The surface this antibody Fv covers runs across a response regulator from Chloroflexota, possibly a single domain of the full protein. It takes in an exposed strand, parts of the neighboring helices and the loops between them, mixing hydrophobic patches with polar and charged side chains.

The target sequence is: MTSGGRATILLVEDECALRVLAAKVLSDHGYTVLTASNGAEALQIADAPSVPEIDLLLTDVIMPIMGGKEVADRLTANRPSLKVLFTSGYAYDAIAS

The starting heavy and light chains are: VH: EVQLVESGGGLVQPGGSLRLSCAASGFDISDHTMHWVRQAPGKGLEWVGWILANYGYTDYADSVKGRFTISADTSKNTAYLQMNSLRAEDTAVYYCARYDGALDYWGQGTLVTVSS VL: DIQMTQSPSSLSASVGDRVTITCRASQDIDNYLAWYQQKPGKAPKLLIYSASTLRSGVPSRFSGSGSGTDFTLTISSLQPEDFATYYCQQSGSQPFTFGQGTKVEIK

The predicted pose of the binder on its target:
């Protein structure tokens, strides 16, 4: 499949060490990776005027503040082409493949 | 050890410009949103804006939109605040801070005084 | 913009007192609320995030509670080093906004 540009992933992960590792794995596979430490930050990044259209939301299902389902519901409300993938932890290198 | 150090503050006339720097160590600024927060003398805290350093994406408080620009140089692990068209009400200590669930690390602040 | 209203603006208390500071948001912010301590001439220091999560290294006499619009910071037994101004801050919606601060003085 031919692509004209890099896919943009919004990665929501509240654990700093895991977020850094996941972002590196995904960026090494050629993705543009925007990282957020919680659901509110994810929404703010996604809504910022300069941020490009996000192709994939990659989020933990259960987070201490705003769960991944709630983040996904809010972001997909006006983004019909946004794809969502929920994860429960250490699957990031499988997802990148 | 996470550390943030602001610099570049000083005295400037109304309508002038000034650029602040926020040098980070102990972490890579590409891994967090970096924020600027200011505090007028004897007053409370006011959020100024943030940057995603890797890609240069930003957002701003309404009070500074169009006058202030946040930028970053990831090779120097440094964020910047360019302040133009300065007004007396911009007089404050300016802090940079890292966001990770909250503003968990702050610099010491740098004072900007806008006065004739 | 979400307005954050702290009460009281200032208070005086004795060492050992229980101190309670409240913060009210003008809109529901879930639990995207942090508490900061600021001593004169110093940068703010994060105490509590996510309304009730104590930052590592912060003494256990500090606690936070609340969700939605009403939040509380409690100091269970005030110590001399707790003399400071305390700010709440919401990060649920931009712009991030702070309460006006609560100055705590030791009698």
């Amino acid at each position: 499949m031919t692509s004209g540009g890099r896919a943009t992933i919004l990665l929501v992960e509240d654990e700093c060490a895991l977020r850094v590792l996941a972002a590196k794995v995904l960026s090494d596979h050629g993705y543009t990776v925007l990282t957020a430490s919680n659901g509110a930050e994810a929404l703010q990044i996604a809504d910022a005027p300069s941020v490009p259209e996000i192709d994939l939301l990659l989020t933990d299902v259960i987070m201490p503040i705003m769960g991944g389902k709630e983040v996904a519901d809010r972001l997909t409300a006006n983004r019909p082409s946004l794809k969502v993938l929920f994860t429960s932890g250490y699957a990031y290198d499988a997802i990148a493949s | 050890e996470v550390q943030l150090v602001e610099s570049g503050g000083g005295l400037v006339q109304p309508g002038g410009s000034l650029r602040l720097s926020c040098a980070a160590s102990g972490f890579d600024i590409s891994d967090h949103t970096m924020h600027w927060v200011r505090q007028a003398p004897g007053k409370g805290l006011e959020w100024v804006g943030w940057i995603l350093a890797n890609y240069g994406y930003t957002d701003y408080a309404d009070s500074v939109k169009g006058r202030f620009t946040i930028s970053a140089d990831t090779s120097k692990n440094t964020a910047y605040l360019q302040m133009n068209s300065l007004r007396a009400e911009d007089t404050a200590v300016y802090y940079c801070a890292r966001y990770d669930g909250a503003l968990d690390y702050w610099g010491q602040g740098t004072l900007v005084t806008v006065s004739s | 913009d979400i307005q954050m209203t702290q009460s009281p603006s200032s208070l005086s208390a004795s060492v050992g007192d229980r101190v309670t500071i409240t913060c009210r948001a003008s809109q529901d912010i879930d639990n995207y609320l942090a508490w900061y301590q600021q001593k004169p001439g110093k940068a703010p220091k994060l105490l509590i995030y996510s309304a009730s999560t104590l930052r590592s290294g912060v003494p256990s006499r500090f606690s936070g509670s609340g969700s939605g619009t009403d939040f509380t910071l409690t100091i269970s037994s005030l110590q001399p080093e707790d003399f400071a101004t305390y700010y709440c801050q919401q990060s649920g919606s931009q712009p991030f906004t702070f309460g006006q601060g609560t100055k705590v003085e030791i009698k």

Every structure and every effect on binding described here comes from computation, and none from experiment. Residues are numbered sequentially along each chain, without an antibody numbering scheme. Each mutant is built on and compared with the template, the best design up to that point.

Given F to L at light-chain position 96, the model expects greatly improved binding. The F in this CDR-L3 position packs against target Q44, whereas L only grazes it, and light-chain Y32 also loses its contact with target I65. Lost contacts do not explain a gain, though the smaller side chain may let the Fv settle more comfortably around Q44. This mutant becomes the template.

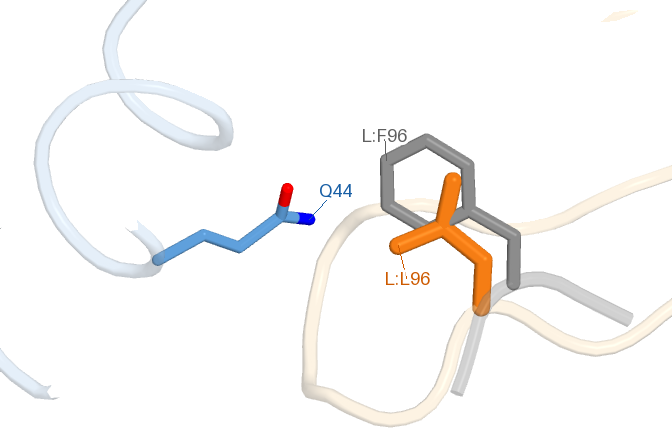
F to L at light-chain position 96 beside target Q44, with the old side chain in gray, the new one in orange and the target's residues in blue. Dashes in these pictures mark polar contacts in a single prediction; the discussion ignores those that don't recur across predictions.

The predicted affinity for Y to W at heavy-chain position 57 is severely compromised. In CDR-H2, Y57 lies against target L34 and the loop residues S50, V51 and P52. With W, the model finds no reliable way to dock the Fv. The site may fit a single aromatic ring too closely to take the larger indole, and Y57 stays.

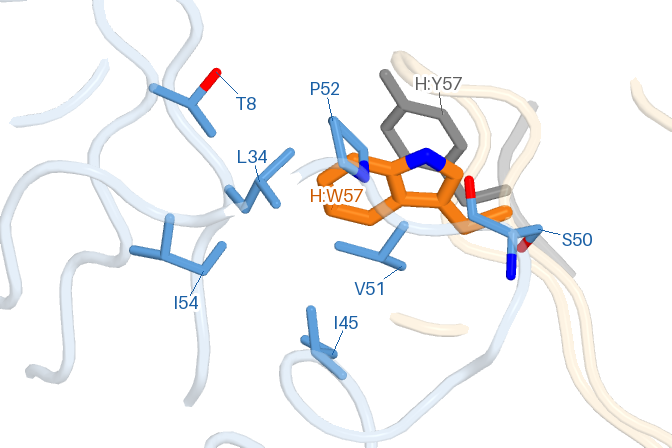
Y to W at heavy-chain position 57, overlaid on the template's pose, near target L34, I45, S50, V51 and P52.

Following D to S at heavy-chain position 100, the modelled complex shows badly impaired binding. D100, in CDR-H3, forms a salt bridge with target R19, and the mutant has no trustworthy placement. The shorter S is plausibly a poor partner for that arginine, so the template keeps D.

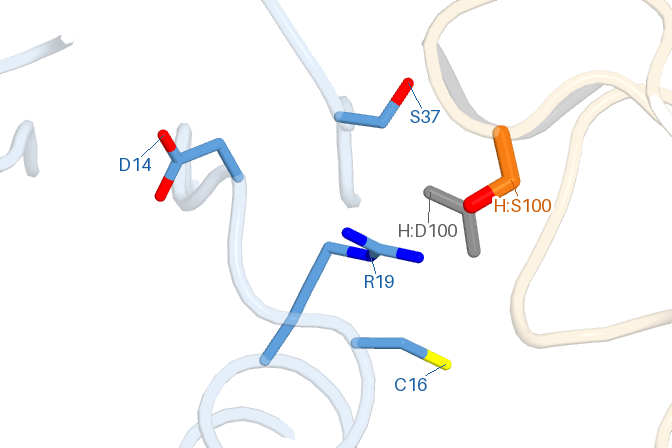
D to S at heavy-chain position 100, overlaid on the template's pose, near target D14, C16, R19 and S37.

Looking at L to P at heavy-chain position 52 together with Y to P at light-chain position 32, the predicted verdict is strongly unfavorable. In the template, heavy-chain L52 rests on target L34, while light-chain Y32 covers target G39, A40 and M66. The mutant's binding mode is uncertain. Proline removes packing surface and constrains the backbone, so either edit could be responsible, and both are dropped.

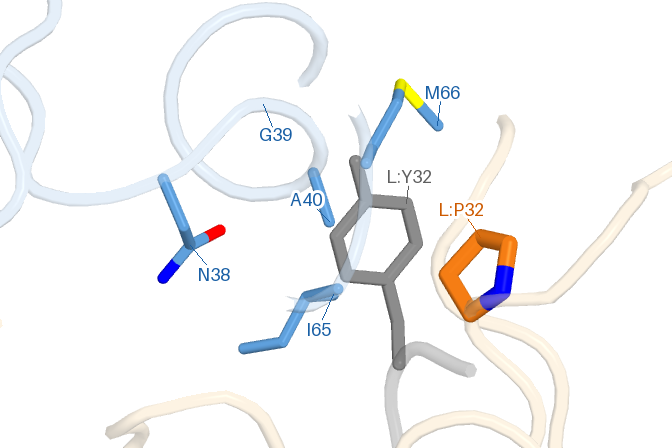
Y to P at light-chain position 32, with target N38, G39, A40, I65 and M66.

Given Y to F at heavy-chain position 55 and Y to H at heavy-chain position 57, the model expects sharply diminished binding. Y55 lies along target T32, V33 and L34 and hydrogen-bonds to the V33 backbone, which the F side chain cannot do. H offers a smaller, more polar ring to the patch that Y57 covers. No dependable complex emerges to separate these effects, and neither edit is kept.

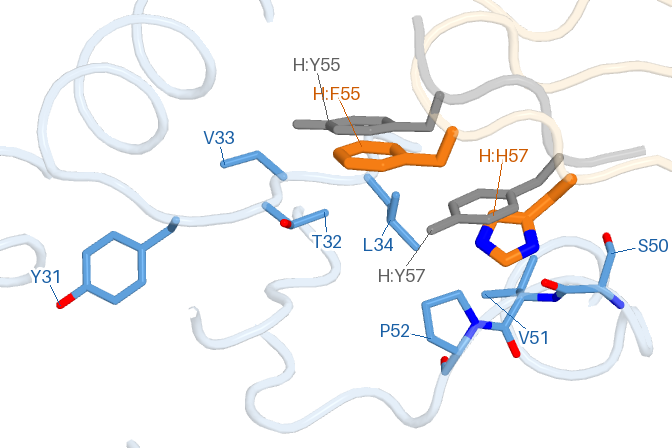
Y to F at heavy-chain position 55 and Y to H at position 57, overlaid on the template's pose, along target T32 to L34 and S50 to P52.

The predicted affinity for D to N at heavy-chain position 59 is essentially unaltered. Both side chains of this CDR-H2 position pack against target A48. They are alike in shape, and an alanine has little reason to prefer one charge state. The template retains D59.

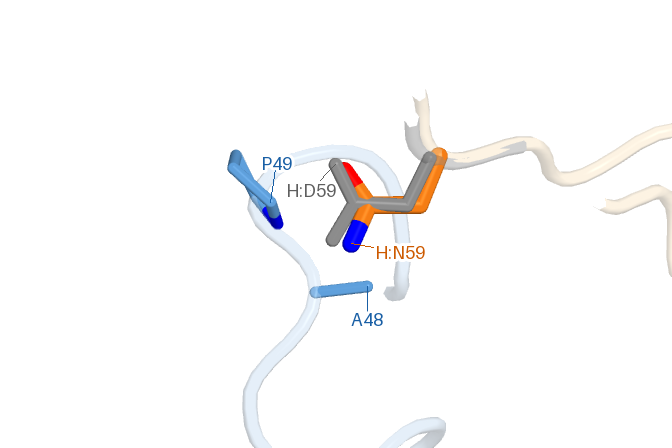
D to N at heavy-chain position 59, beside target A48 and P49.

Following Y to N at heavy-chain position 55, the modelled complex shows improved binding. N gives up the ring's packing on target T32 and V33 but still touches L34 and hydrogen-bonds to the V33 backbone. Light-chain Y32 also picks up a contact with target N38. A compact polar group seems to be enough along this strand, where the ring is evidently dispensable. N55 enters the template.

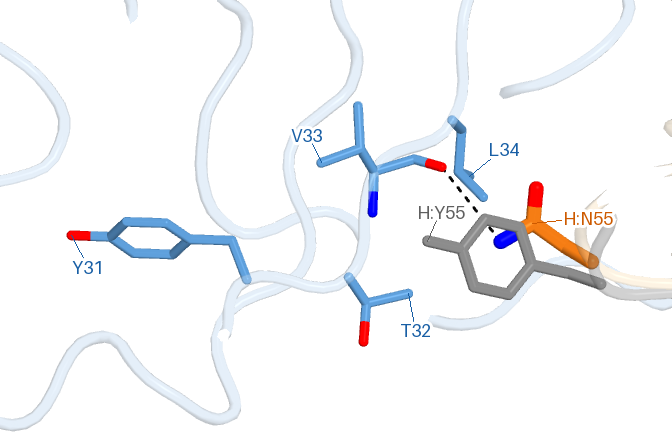
Y to N at heavy-chain position 55, next to target Y31, T32, V33 and L34.

Looking at D to R at heavy-chain position 31 with Y to R at heavy-chain position 99, the predicted verdict is very unfavorable. D31, in CDR-H1, touches target V20, while Y99, in CDR-H3, hydrogen-bonds to target N38 and packs on E41. The model cannot place the mutant with confidence. R31 would bring positive charge toward a helix already bearing target R19 and K24, a possible cause that the paired edits leave unproven. The template is unchanged.

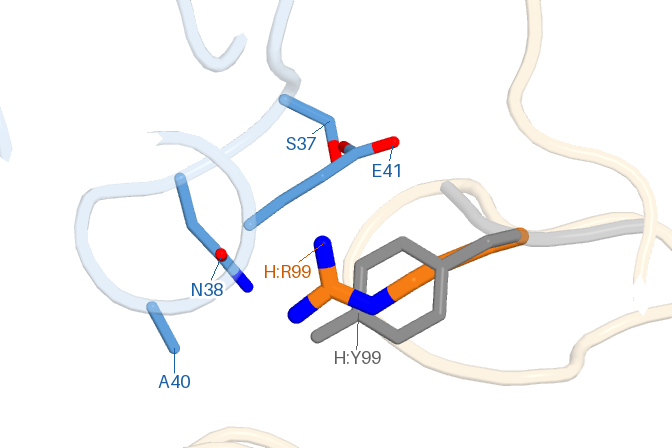
Y to R at heavy-chain position 99, overlaid on the template's pose, near target S37, N38, A40 and E41.

Given N to D at heavy-chain position 54 and D to G at heavy-chain position 100, the model expects much weaker binding. N54 only brushes target V33, whereas D100 holds the salt bridge to target R19, and the mutant yields no credible docking. G leaves no side chain to meet the arginine, which fits the earlier result with S, although the new charge at 54 may contribute. Both edits are set aside.

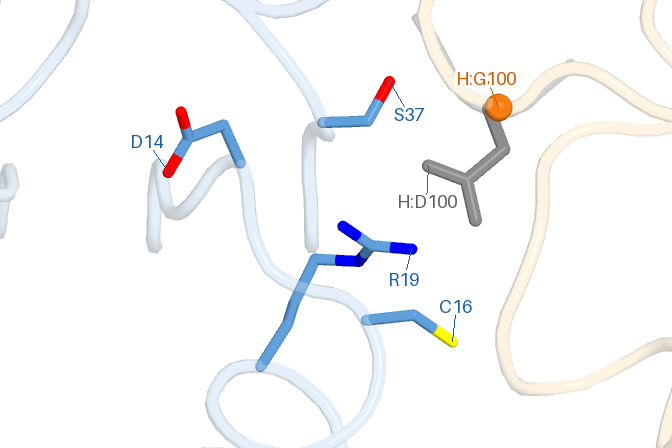
D to G at heavy-chain position 100, overlaid on the template's pose, near target D14, C16, R19 and S37.

The predicted affinity for D to Y at heavy-chain position 31 with G to S at light-chain position 92 is improved. Where D31 reaches only target V20, Y31 spreads across V20, A23 and K24, and its backbone hydrogen-bonds to target T35. An aromatic ring should suit these small hydrophobic residues and the lysine's aliphatic stem. Light-chain G92 hardly meets target A40, while S92 makes a backbone hydrogen bond to target Q44.

Elsewhere, heavy-chain T33 gains packing on target I45, and heavy-chain N55 loses its bond to the target V33 backbone. Light-chain D30 loses both its salt bridge to target R74 and its close approach to the like-charged E70. This mutant alone cannot apportion the gain, and both edits join the template.

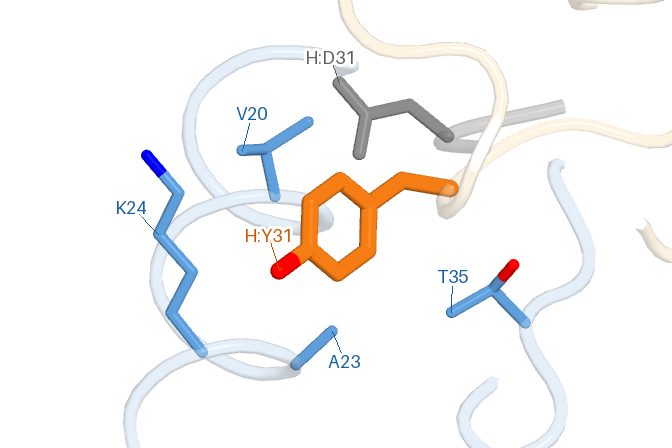
D to Y at heavy-chain position 31, with target V20, A23, K24 and T35.

Following D to N at heavy-chain position 100, the modelled complex shows severely impaired binding. N keeps the shape of D but lacks the charge for a salt bridge to target R19, and the mutant's position on the target is unresolved. That suggests the charge matters in this template's CDR-H3, so D100 remains.

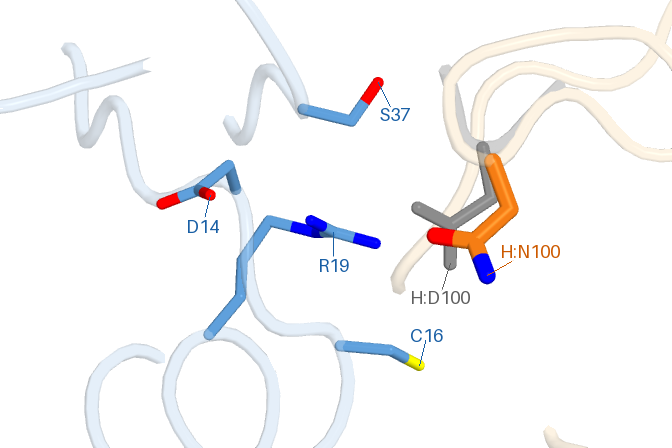
D to N at heavy-chain position 100, overlaid on the template's pose, near target D14, C16, R19 and S37.

Looking at Y to D at heavy-chain position 57 with G to S at heavy-chain position 101, the predicted verdict is heavily unfavorable. D would put a charge where Y57 covers target L34, S50, V51 and P52. S adds a side chain where the G101 backbone comes close enough to hydrogen-bond with target S37. Either could account for the lack of a convincing complex, and neither is carried forward.

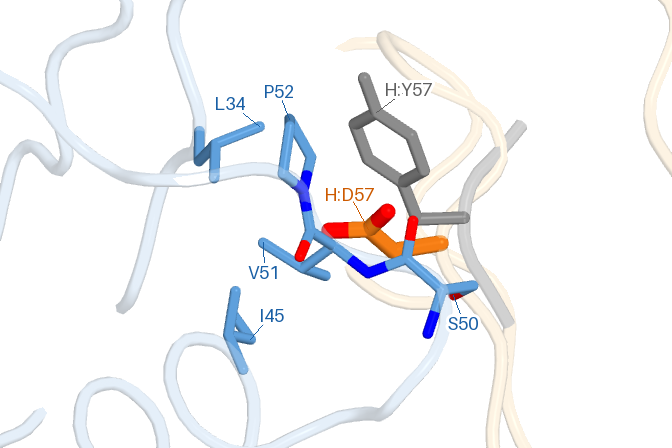
Y to D at heavy-chain position 57, overlaid on the template's pose, near target L34, I45, S50, V51 and P52.

Given Y to F at heavy-chain position 99 and D to N at heavy-chain position 100, the model expects binding that is about the same. F99 still packs on target E41 but loses the hydrogen bond to N38. N100 replaces the salt bridge with a hydrogen bond to target R19 and also packs on C16. The edit that is so costly alone is thus tolerated beside F99, for reasons the contacts leave unclear. A neutral partner for R19 can apparently serve, depending on its neighbor. The template keeps Y99 and D100.

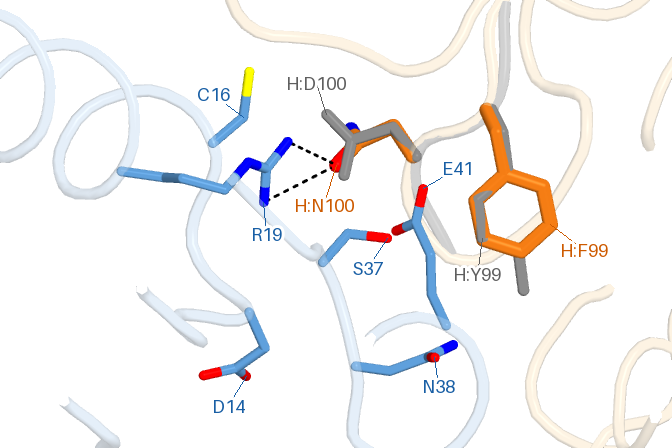
Y to F at heavy-chain position 99 and D to N at position 100, with target C16, R19, N38 and E41.

The predicted affinity for S to R at light-chain position 93 is effectively unaltered. Both residues only skim target Q44, so the long arginine probably points into solvent. Heavy-chain T33 loses its packing on target I45 at no evident cost. S93 stays.

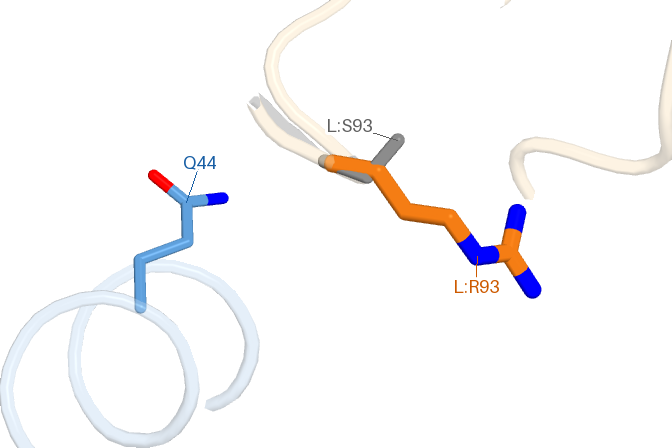
S to R at light-chain position 93, beside target Q44.

Following T to S at heavy-chain position 33 and Y to D at light-chain position 32, the modelled complex shows impaired binding. Heavy-chain S33 keeps the hydrogen bond to target E41 but no longer packs on I45. Light-chain Y32 spans target N38, A40, I65 and M66 and hydrogen-bonds to the A40 backbone, whereas D32 merely touches A40.

Light-chain D30 also loses target I65, and light-chain S92 its bond to target Q44. New contacts from heavy-chain G101 to target N38 and from light-chain S50 to target I65 do not make up the difference. Exchanging a broad ring for a small acid on a largely hydrophobic patch is the likelier cause, though it is not isolated. Both edits are discarded.

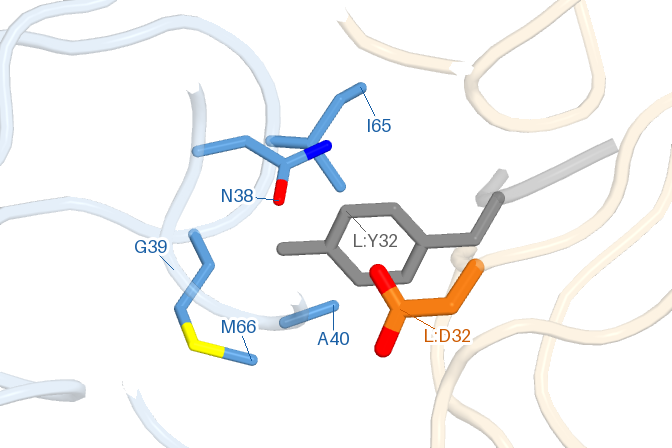
Y to D at light-chain position 32, with target N38, G39, A40, I65 and M66.

Looking at S to G at light-chain position 92, the predicted verdict is neutral. This reversion gives up the backbone hydrogen bond to target Q44, leaving only slight contact with A40 and Q44. Since that costs nothing apparent, the earlier paired gain most likely comes from heavy-chain Y31. The template retains S92.

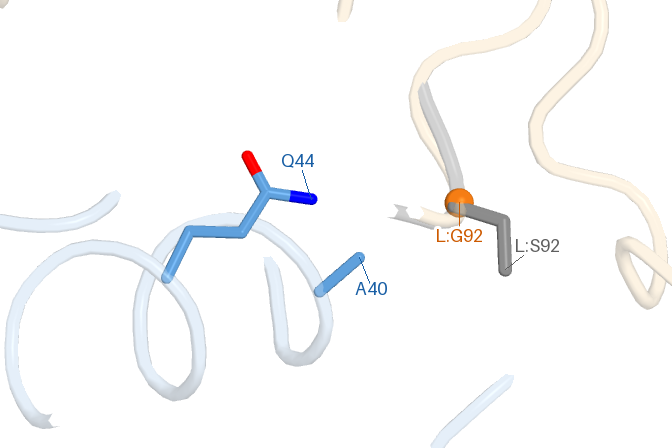
S to G at light-chain position 92, near target A40 and Q44.

Given Y to R at heavy-chain position 99 and D to M at light-chain position 30, the model expects improved binding. Heavy-chain R99 still packs on target E41 and hydrogen-bonds to Q44, where Y99 bonds to N38. Its charge may suit the nearby glutamate, although no salt bridge appears. Light-chain M30 extends the contact of D30 from target I65 to M66 as well, bringing a hydrophobic side chain to a hydrophobic patch. Neither edit can be credited alone. R99 is tolerated here, which casts more suspicion on heavy-chain R31 in the earlier double-arginine mutant, though the templates differ. Both edits are kept.

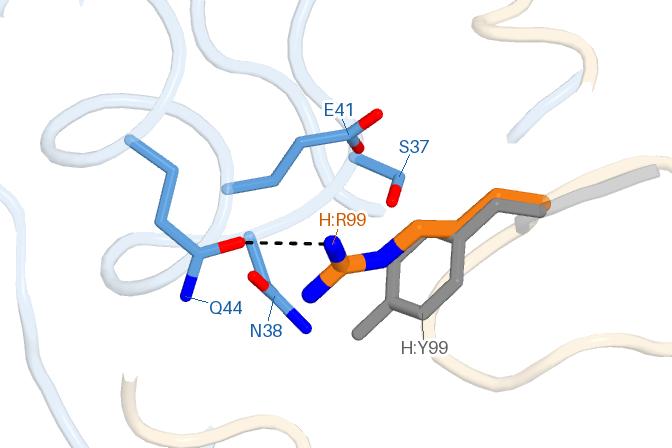
Y to R at heavy-chain position 99, with target S37, N38, E41 and Q44.

That mutant is the best design overall, with a confidently modelled interface and predicted binding far better than at the start. It carries heavy-chain Y31, N55 and R99 and light-chain M30, S92 and L96.

Its sequences are: VH: EVQLVESGGGLVQPGGSLRLSCAASGFDISYHTMHWVRQAPGKGLEWVGWILANNGYTDYADSVKGRFTISADTSKNTAYLQMNSLRAEDTAVYYCARRDGALDYWGQGTLVTVSS VL: DIQMTQSPSSLSASVGDRVTITCRASQDIMNYLAWYQQKPGKAPKLLIYSASTLRSGVPSRFSGSGSGTDFTLTISSLQPEDFATYYCQQSSSQPLTFGQGTKVEIK

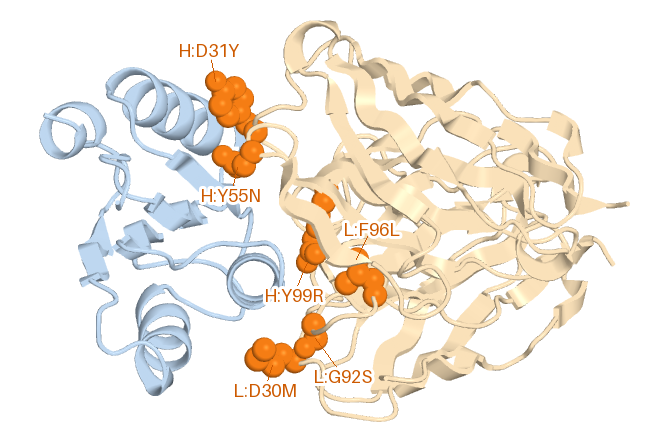
The whole final complex, with the target in pale blue, the binder in pale orange and the side chains that differ from the start as orange spheres.

The predictions favor a binder that covers the target's hydrophobic patches and meets the polar residues between them. Heavy-chain 31 does well with a tyrosine across target V20, A23 and K24. Heavy-chain 57 favors tyrosine against target L34 and S50 to P52, with a compact asparagine at heavy-chain 55. Light-chain Y32 covers target A40, I65 and M66, and methionine at light-chain 30 fits beside it. Target R19 needs a partner at heavy-chain 100, most dependably aspartate, with asparagine tolerated only alongside F99. Around target E41 and Q44, the favored combination is heavy-chain T33 and R99 with leucine at light-chain 96. Heavy-chain 59 and light-chain 92 and 93 are indifferent to the edits tried.

The predictions argue against a bulkier ring at heavy-chain 57 and against shortening heavy-chain 100 or neutralizing it alone. On the weaker evidence of paired edits, they also discourage H or D at heavy-chain 57, F at heavy-chain 55, R at heavy-chain 31, S at heavy-chain 101, P at heavy-chain 52 and loss of the ring at light-chain 32.